# An antibody Fv against a Sphingosinicella DNA ligase

## The starting interface

The starting design is an antibody Fv that sits on a largely helical patch of the ATP-dependent DNA ligase from an uncultured Sphingosinicella species. Structures and outcomes are computed rather than measured, so every statement about binding is a prediction.

Target sequence: MISLNRTGCNRWVVLTRRYALKFPRPTSWRDFLVGLRNNLNEARDGNLSGRCPVIAKAPLGFAIVMPRARILTEIEFAGFDYHGFCREHKVQAEPKPDSFGVVAGRVVAVDYGW

Starting design: VH: QVQLKQSDAELVKPGASVKISCKASGYTFTDHKIHWVKQKPEQGLDWIGYINPENGKTKYNEKFKDKVTLTADKSSSTASMHLNSLTSEDSAVYFCKRNGALLDYWGQGTTLTVSS VL: DILMTQSHKFMSTSVGDRVSITCKASQDVKTEVAWYQQKPGRSPKVLIYSASYRHTGVPDRFTGSGSGTDFTLTISNVQSEDLTDYFCQQLYSYPDTFGVGTKLELK

Computed backbone of the complex, before any changes:
Amino acid sequence: MISLNRTGCNRWVVLTRRYALKFPRPTSWRDFLVGLRNNLNEARDGNLSGRCPVIAKAPLGFAIVMPRARILTEIEFAGFDYHGFCREHKVQAEPKPDSFGVVAGRVVAVDYGW
Amino acid sequence: QVQLKQSDAELVKPGASVKISCKASGYTFTDHKIHWVKQKPEQGLDWIGYINPENGKTKYNEKFKDKVTLTADKSSSTASMHLNSLTSEDSAVYFCKRNGALLDYWGQGTTLTVSS
Amino acid sequence: DILMTQSHKFMSTSVGDRVSITCKASQDVKTEVAWYQQKPGRSPKVLIYSASYRHTGVPDRFTGSGSGTDFTLTISNVQSEDLTDYFCQQLYSYPDTFGVGTKLELK
């Protein structure tokens, strides 16, 4: 099943069964440049602990590929040690369920390049 | 329902050791760190450290590293704090807690009184 | 260690008033601040996490704001049950550190 998520401020996300593909949002110059930056930052940091890994990338930040994470539910996030996670992994993530997912049985940040 | 139940108040002599326990229920014990906090009367809180019950890993506030040892027993879902070489400065209420983004869980506190 | 300073140990207010309790960090802690309420003889209860997000069951009259070094807990329409102790905690860097607290008293 393939879907396109257009709700992000700076990136569009194509979701497949196994992958999330992130592209800079093409709606304005500013959004596009911020989307490129966010892709470059995630590609740079994608092998650091606590992060959803970047497993493929296009040059200059035009695209990145991550494994598809199962996003935390509201209940799972409520009991999640958000501050401890961010401090332990030295990762910047918004305090919302959408910022975290499960990959291979482990919680990871999925939006950490901003 | 998540609950952290701590052991009863202790009255001990200077120089002795004590163990304060914290029994967790209502969740998978190994999924969350247990933090310990000290509160003296009319003073702020001091973070002591944490233990990760999954692997026994600990982190201590340097202020307490020579005073405190943290352990966890998976079979009884119990975290414990051992305090050694007690002095009157160790008289306080001690809390265990489990952090959460929207749900924060504290034990009821254990009062330790060190008196000759 | 990051020092968390609450400038007022005591603040006087009346039921129905609006009061703001401040906390200053000695260095940038981003938004990694929590606010607690503690009634006598009880364990602390978290009110706010990540500087501005209310914990479960916390009334709307409690709001948190700030980032970096300056943080504020605001209580609008103060109720009699709110006349107790409040303190901040930074969770940005180990060791965790807490403010010494501000006691909210009836004017």

Binder residues carry H: (heavy chain) or L: (light chain), and target residues have no prefix. Numbering is sequential along each chain.

CDR-H3 holds one end of the patch. The backbones of H:Ala101, H:Leu102 and H:Leu103 hydrogen-bond to that of Ala78, and H:Ala101 also bonds to the Phe80 backbone and rests against Phe77. H:Arg98 bonds to the Gly79 backbone, and H:Asn99 lies against Asp81.

The light chain surrounds His83 with L:Glu32, L:Ser50 and L:Leu91, and covers Pro95 with L:Ser50 and L:Tyr53. Arg87 lies against L:Tyr94 and forms a salt bridge with L:Asp96, while Glu88 pairs with H:Lys33.

Each mutant is built on, and compared with, the best design so far, called the reference.

## The light chain around His83

The first mutant is L:Leu91Lys, and its predicted affinity is about unchanged. In CDR-L3, lysine lies against His83 as leucine does, probably through its hydrocarbon stem, and keeps the backbone hydrogen bond to Arg87. L:Ser50 loses its contacts with His83 and Pro95, at no evident net cost. The starting design remains the reference.

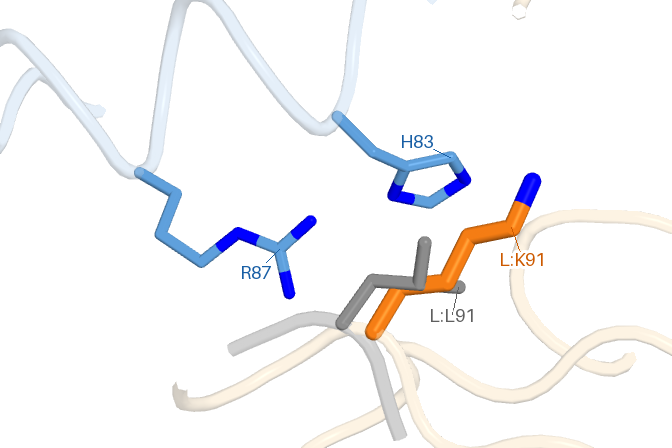
L:Leu91Lys beside His83 and Arg87, with the old side chain in gray, the new one in orange and target residues in blue. In every panel, a dashed line is a polar contact in that particular model; the text follows the consensus of the predictions, so the two can differ.

The short version for L:Tyr49Ser: better predicted binding. This framework tyrosine only grazes Phe77, His83 and Pro95, and serine retains just a faint contact with His83. Elsewhere, H:Leu102 settles against Phe77, and L:Ser50 gains a hydrogen bond to His83 while leaving Pro95. Removing the ring may let these residues seat better. This mutant becomes the reference.

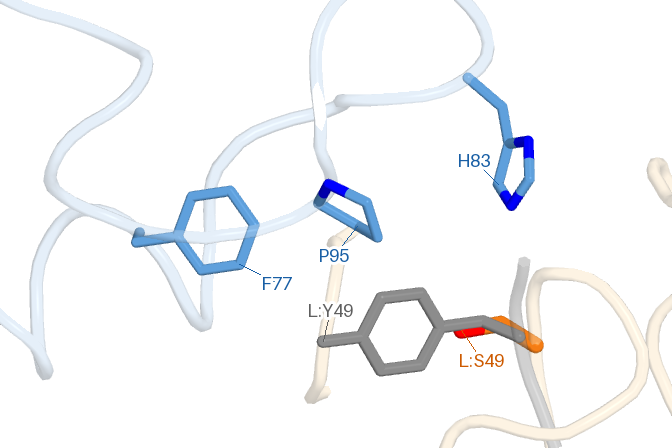
L:Tyr49Ser with target residues Phe77, His83 and Pro95.

## CDR-H3 along Phe77 to Asp81

With H:Leu102Gln, the modeled hold on the target is neither tighter nor looser. Glutamine gives up the Phe77 contact but keeps both the backbone bond and the packing with Ala78. A hydrophobic side chain against Phe77 therefore seems dispensable here. The reference stays as it is.

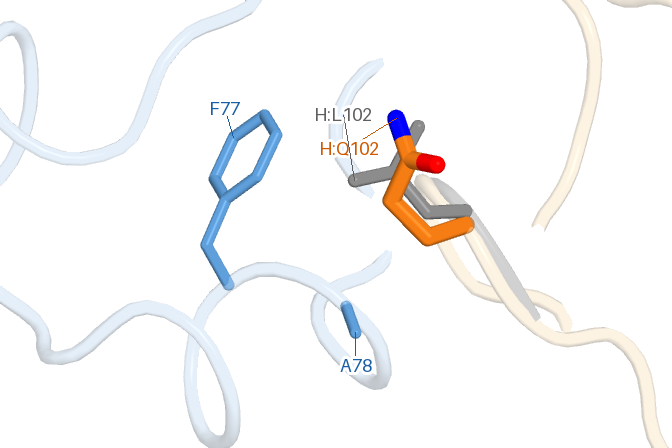
H:Leu102Gln next to Phe77 and Ala78.

H:Gly100Leu is predicted to make the binder far less potent at binding than the reference. The glycine skims the target from Ala78 to Asp81, and with leucine the Fv cannot be placed reliably. There may be no room for a large side chain, or the loop may need a backbone shape that glycine adopts most easily. Glycine stays.

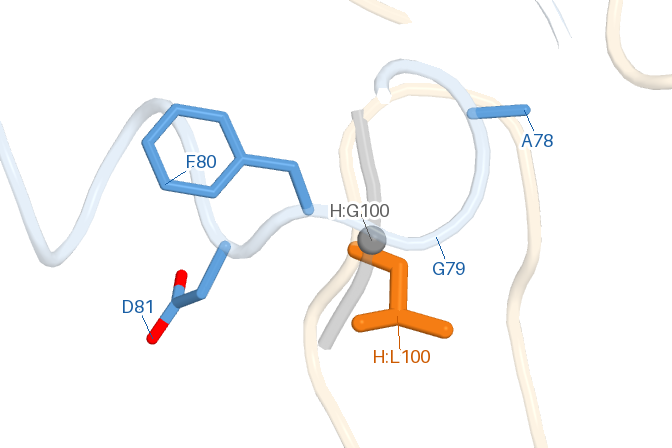
H:Gly100Leu with Ala78, Gly79, Phe80 and Asp81.

In the modeled complex, H:Arg98Ile binds far less favorably than the reference. Arginine donates a hydrogen bond to the Gly79 backbone, which an isoleucine side chain cannot do. However, the mutant has no dependable bound structure, so the loss cannot be pinned on that bond. The mutation is dropped.

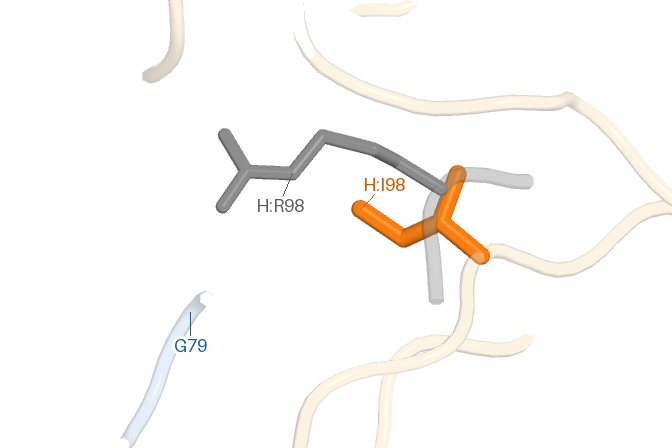
H:Arg98Ile and target residue Gly79.

The expected effect of H:Ala101Ile on affinity is detrimental. Isoleucine keeps the backbone bonds to Ala78 and Phe80 and extends the packing from Phe77 to Ala78 and Tyr82, but L:Ser50 loses a hydrogen bond to His83. The added bulk may shift the target against the light chain, costing more than the new contacts return. Alanine is retained.

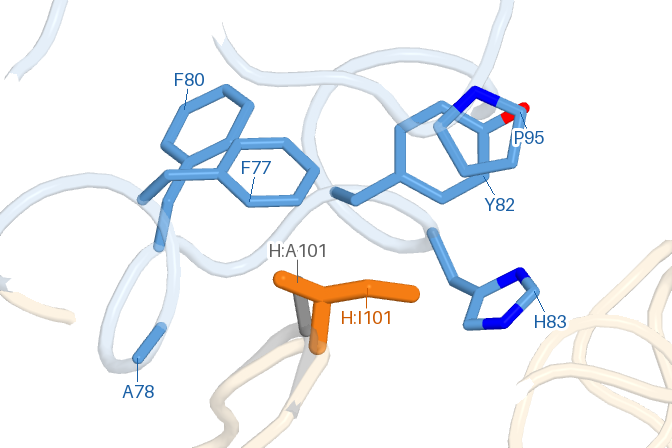
H:Ala101Ile among Phe77, Ala78, Phe80, Tyr82, His83 and Pro95.

Next is H:Leu103Tyr, for which predicted affinity worsens. Tyrosine makes the same backbone bond and packing with Ala78 as leucine, so the contacts do not explain the decline. The reference keeps leucine.

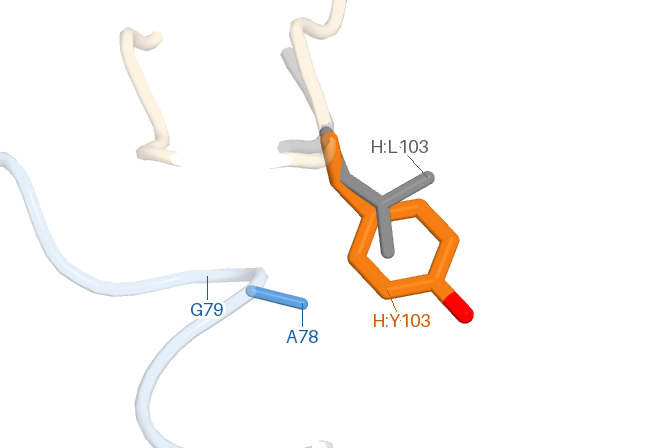
H:Leu103Tyr beside Ala78 and Gly79.

## The light chain along Tyr82 to Arg87

For L:Asp96Gly, the prediction in short is much worse binding. Aspartate in CDR-L3 forms the salt bridge with Arg87. Glycine removes that charge, and no convincing bound arrangement emerges. The charge pair is probably an anchor, although extra loop flexibility could also contribute. Aspartate stays.

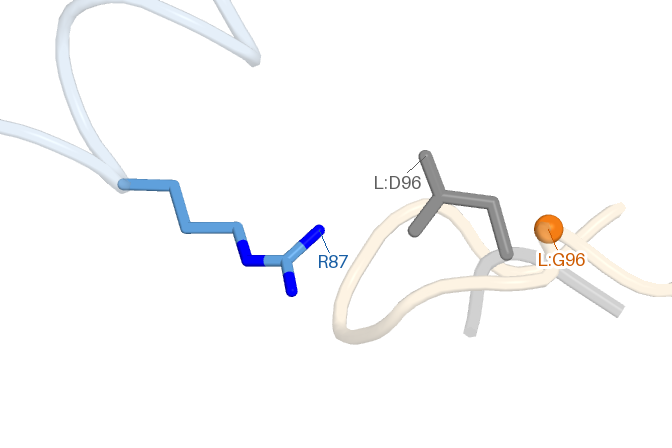
L:Asp96Gly with target residue Arg87.

The mutation L:Glu32His tightens the computed hold on the target. In the reference, this CDR-L1 glutamate offers a hydrogen bond to His83. Histidine also bonds there, and lays its ring against Tyr82, His83 and Cys86, while L:Ser50 regains Pro95. The site appears to suit a side chain that can both pack and hydrogen-bond. This mutant is the new reference.

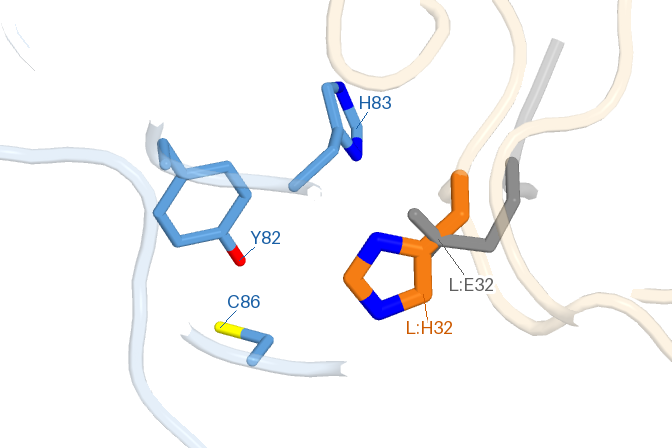
L:Glu32His with Tyr82, His83 and Cys86.

## CDR-H3 and the light-chain loops

H:Leu103Lys/L:Leu91Arg is expected to leave the binder weaker than the reference. H:Lys103 keeps its backbone bond to Ala78 but no longer packs there, whereas L:Arg91 preserves the contacts with His83 and Arg87. The lost packing is a plausible cause, but neither mutation is tested alone. Both are dropped.

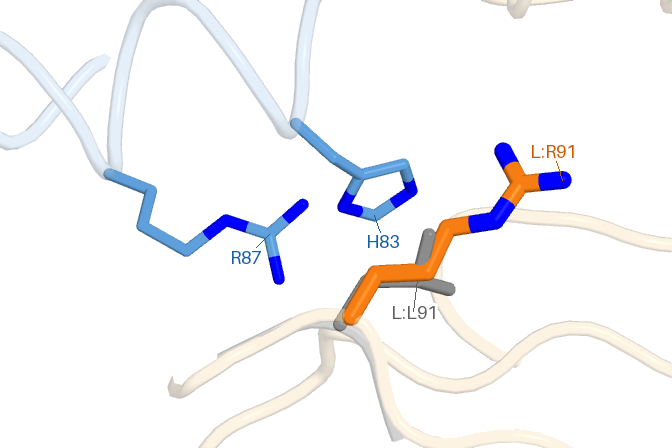
L:Leu91Arg beside His83 and Arg87.

Modeled with the target, H:Leu102Gln/H:Asp104Glu binds more favorably than the reference. Glutamine again keeps Ala78 and releases Phe77, neither acid at H:104 makes a lasting target contact, and H:Arg98 loses its bond to Gly79. These contacts do not account for the gain. H:Leu102Gln alone is about neutral in an earlier reference, which hints at a role for H:Asp104Glu or the combination without isolating either. The pair is carried forward in the new reference.

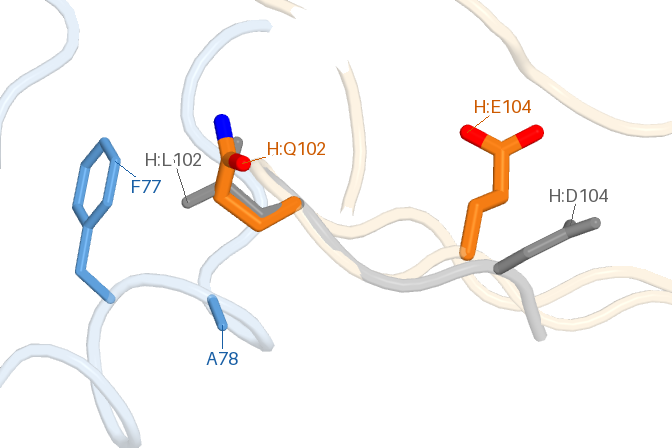
H:Leu102Gln/H:Asp104Glu with Phe77 and Ala78.

The predicted effect of H:Arg98Leu on affinity is strongly detrimental. By now the arginine only brushes Gly79. Leucine makes no persistent target contact, and neighboring H:Asn99 comes away from Asp81. Since hydrophobic replacements fare badly whether or not the reference has the Gly79 bond, arginine may matter mainly for supporting the shape of CDR-H3. It is retained.

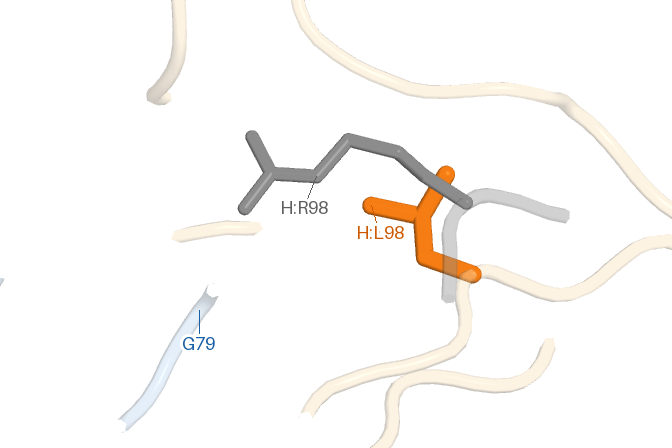
H:Arg98Leu and target residue Gly79.

For H:Gly100Phe/L:His32Leu, computed affinity worsens sharply. The mutant has no trustworthy placement on the target, so its contacts cannot be read. It puts bulk where glycine passes close to Ala78, Gly79 and Phe80, and removes the histidine that bonds to His83. The result resembles that of H:Gly100Leu, but the cost cannot be divided between the two mutations. Neither is kept.

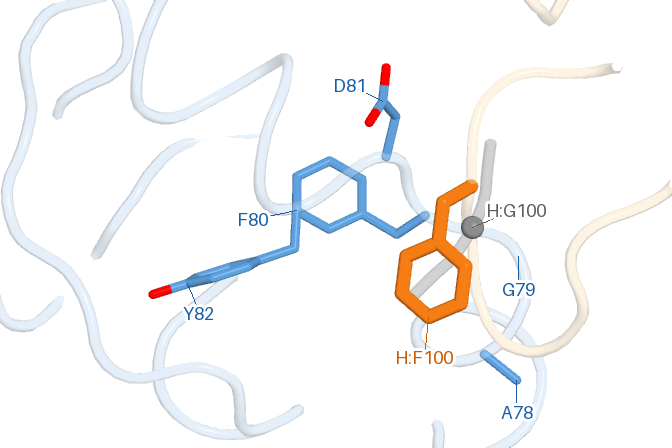
H:Gly100Phe laid onto the earlier design's pose, with target residues Ala78 through Tyr82.

In brief, L:Leu91Gln/L:Ser93Gln gives worse predicted binding. L:Gln91 keeps leucine's contacts and adds a hydrogen bond to His83, L:Gln93 grazes Arg87 as serine does, and heavy-chain H:His32 gains a bond to the Gly79 backbone. The contacts alone do not explain the loss, though burying a polar amide can cost more than its hydrogen bonds repay. The reference is unchanged.

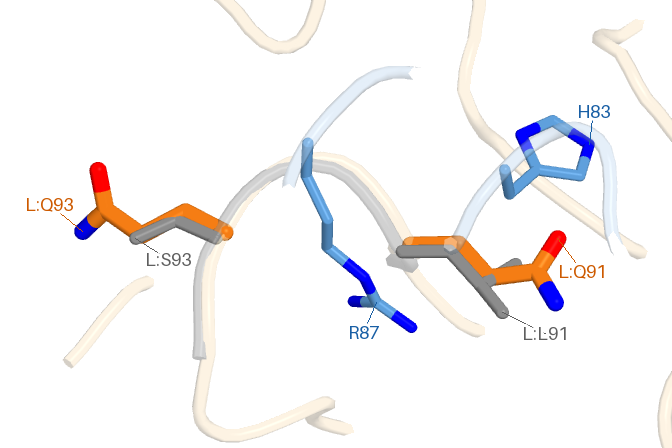
L:Leu91Gln/L:Ser93Gln with His83 and Arg87.

With L:Ser93Glu, the expected hold on the target is about the same. Glutamate, like serine, makes only glancing contact with Arg87 and forms no salt bridge. An opposite charge that is merely nearby seems to add little. The mutation is not adopted.

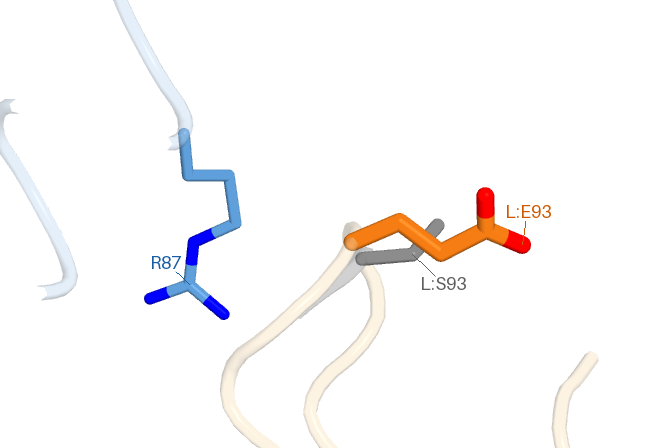
L:Ser93Glu near target residue Arg87.

## The resulting interface

The best design overall is L:Tyr49Ser/L:Glu32His/H:Leu102Gln/H:Asp104Glu. It is predicted to bind far better than the starting design, and its interface is modeled with confidence.

Final design: VH: QVQLKQSDAELVKPGASVKISCKASGYTFTDHKIHWVKQKPEQGLDWIGYINPENGKTKYNEKFKDKVTLTADKSSSTASMHLNSLTSEDSAVYFCKRNGAQLEYWGQGTTLTVSS VL: DILMTQSHKFMSTSVGDRVSITCKASQDVKTHVAWYQQKPGRSPKVLISSASYRHTGVPDRFTGSGSGTDFTLTISNVQSEDLTDYFCQQLYSYPDTFGVGTKLELK

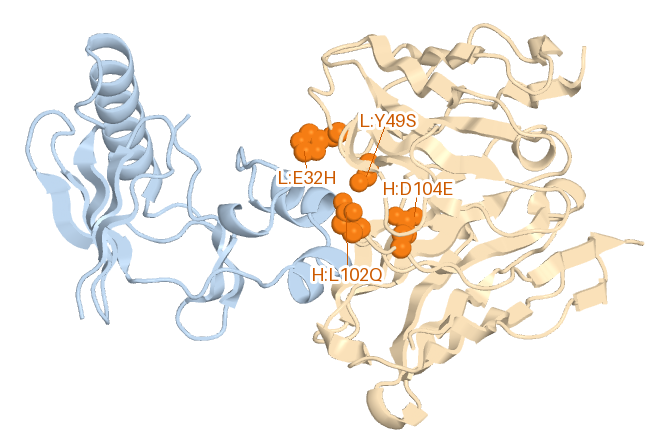
The whole final complex, with the target in pale blue, the binder in pale orange and side chains that differ from the start as orange spheres.

## What this target wants from a binder

Along Phe77 to Asp81, the predictions favor a close backbone fit through H:101 to H:103. That fit goes with small residues at H:Gly100 and H:Ala101, leucine at H:103 and arginine at H:98. H:102 accepts leucine or glutamine, and glutamine paired with H:Glu104 is preferred.

Around His83, they favor a ring that packs and hydrogen-bonds at L:32, and a small serine at L:49, beside the L:Ser50 and L:Tyr53 that cover Pro95. L:91 can supply its packing with leucine or lysine. At Arg87 they favor the acid L:Asp96. L:Tyr94 against Arg87 and H:Lys33 against Glu88 also remain in the final interface, though neither is varied.

The changes to avoid, by these predictions, are bulk at H:100 or H:101, tyrosine at H:103, a branched hydrophobic residue at H:98 and loss of the salt bridge to Arg87. Extra contacts are not enough on their own to improve modeled binding.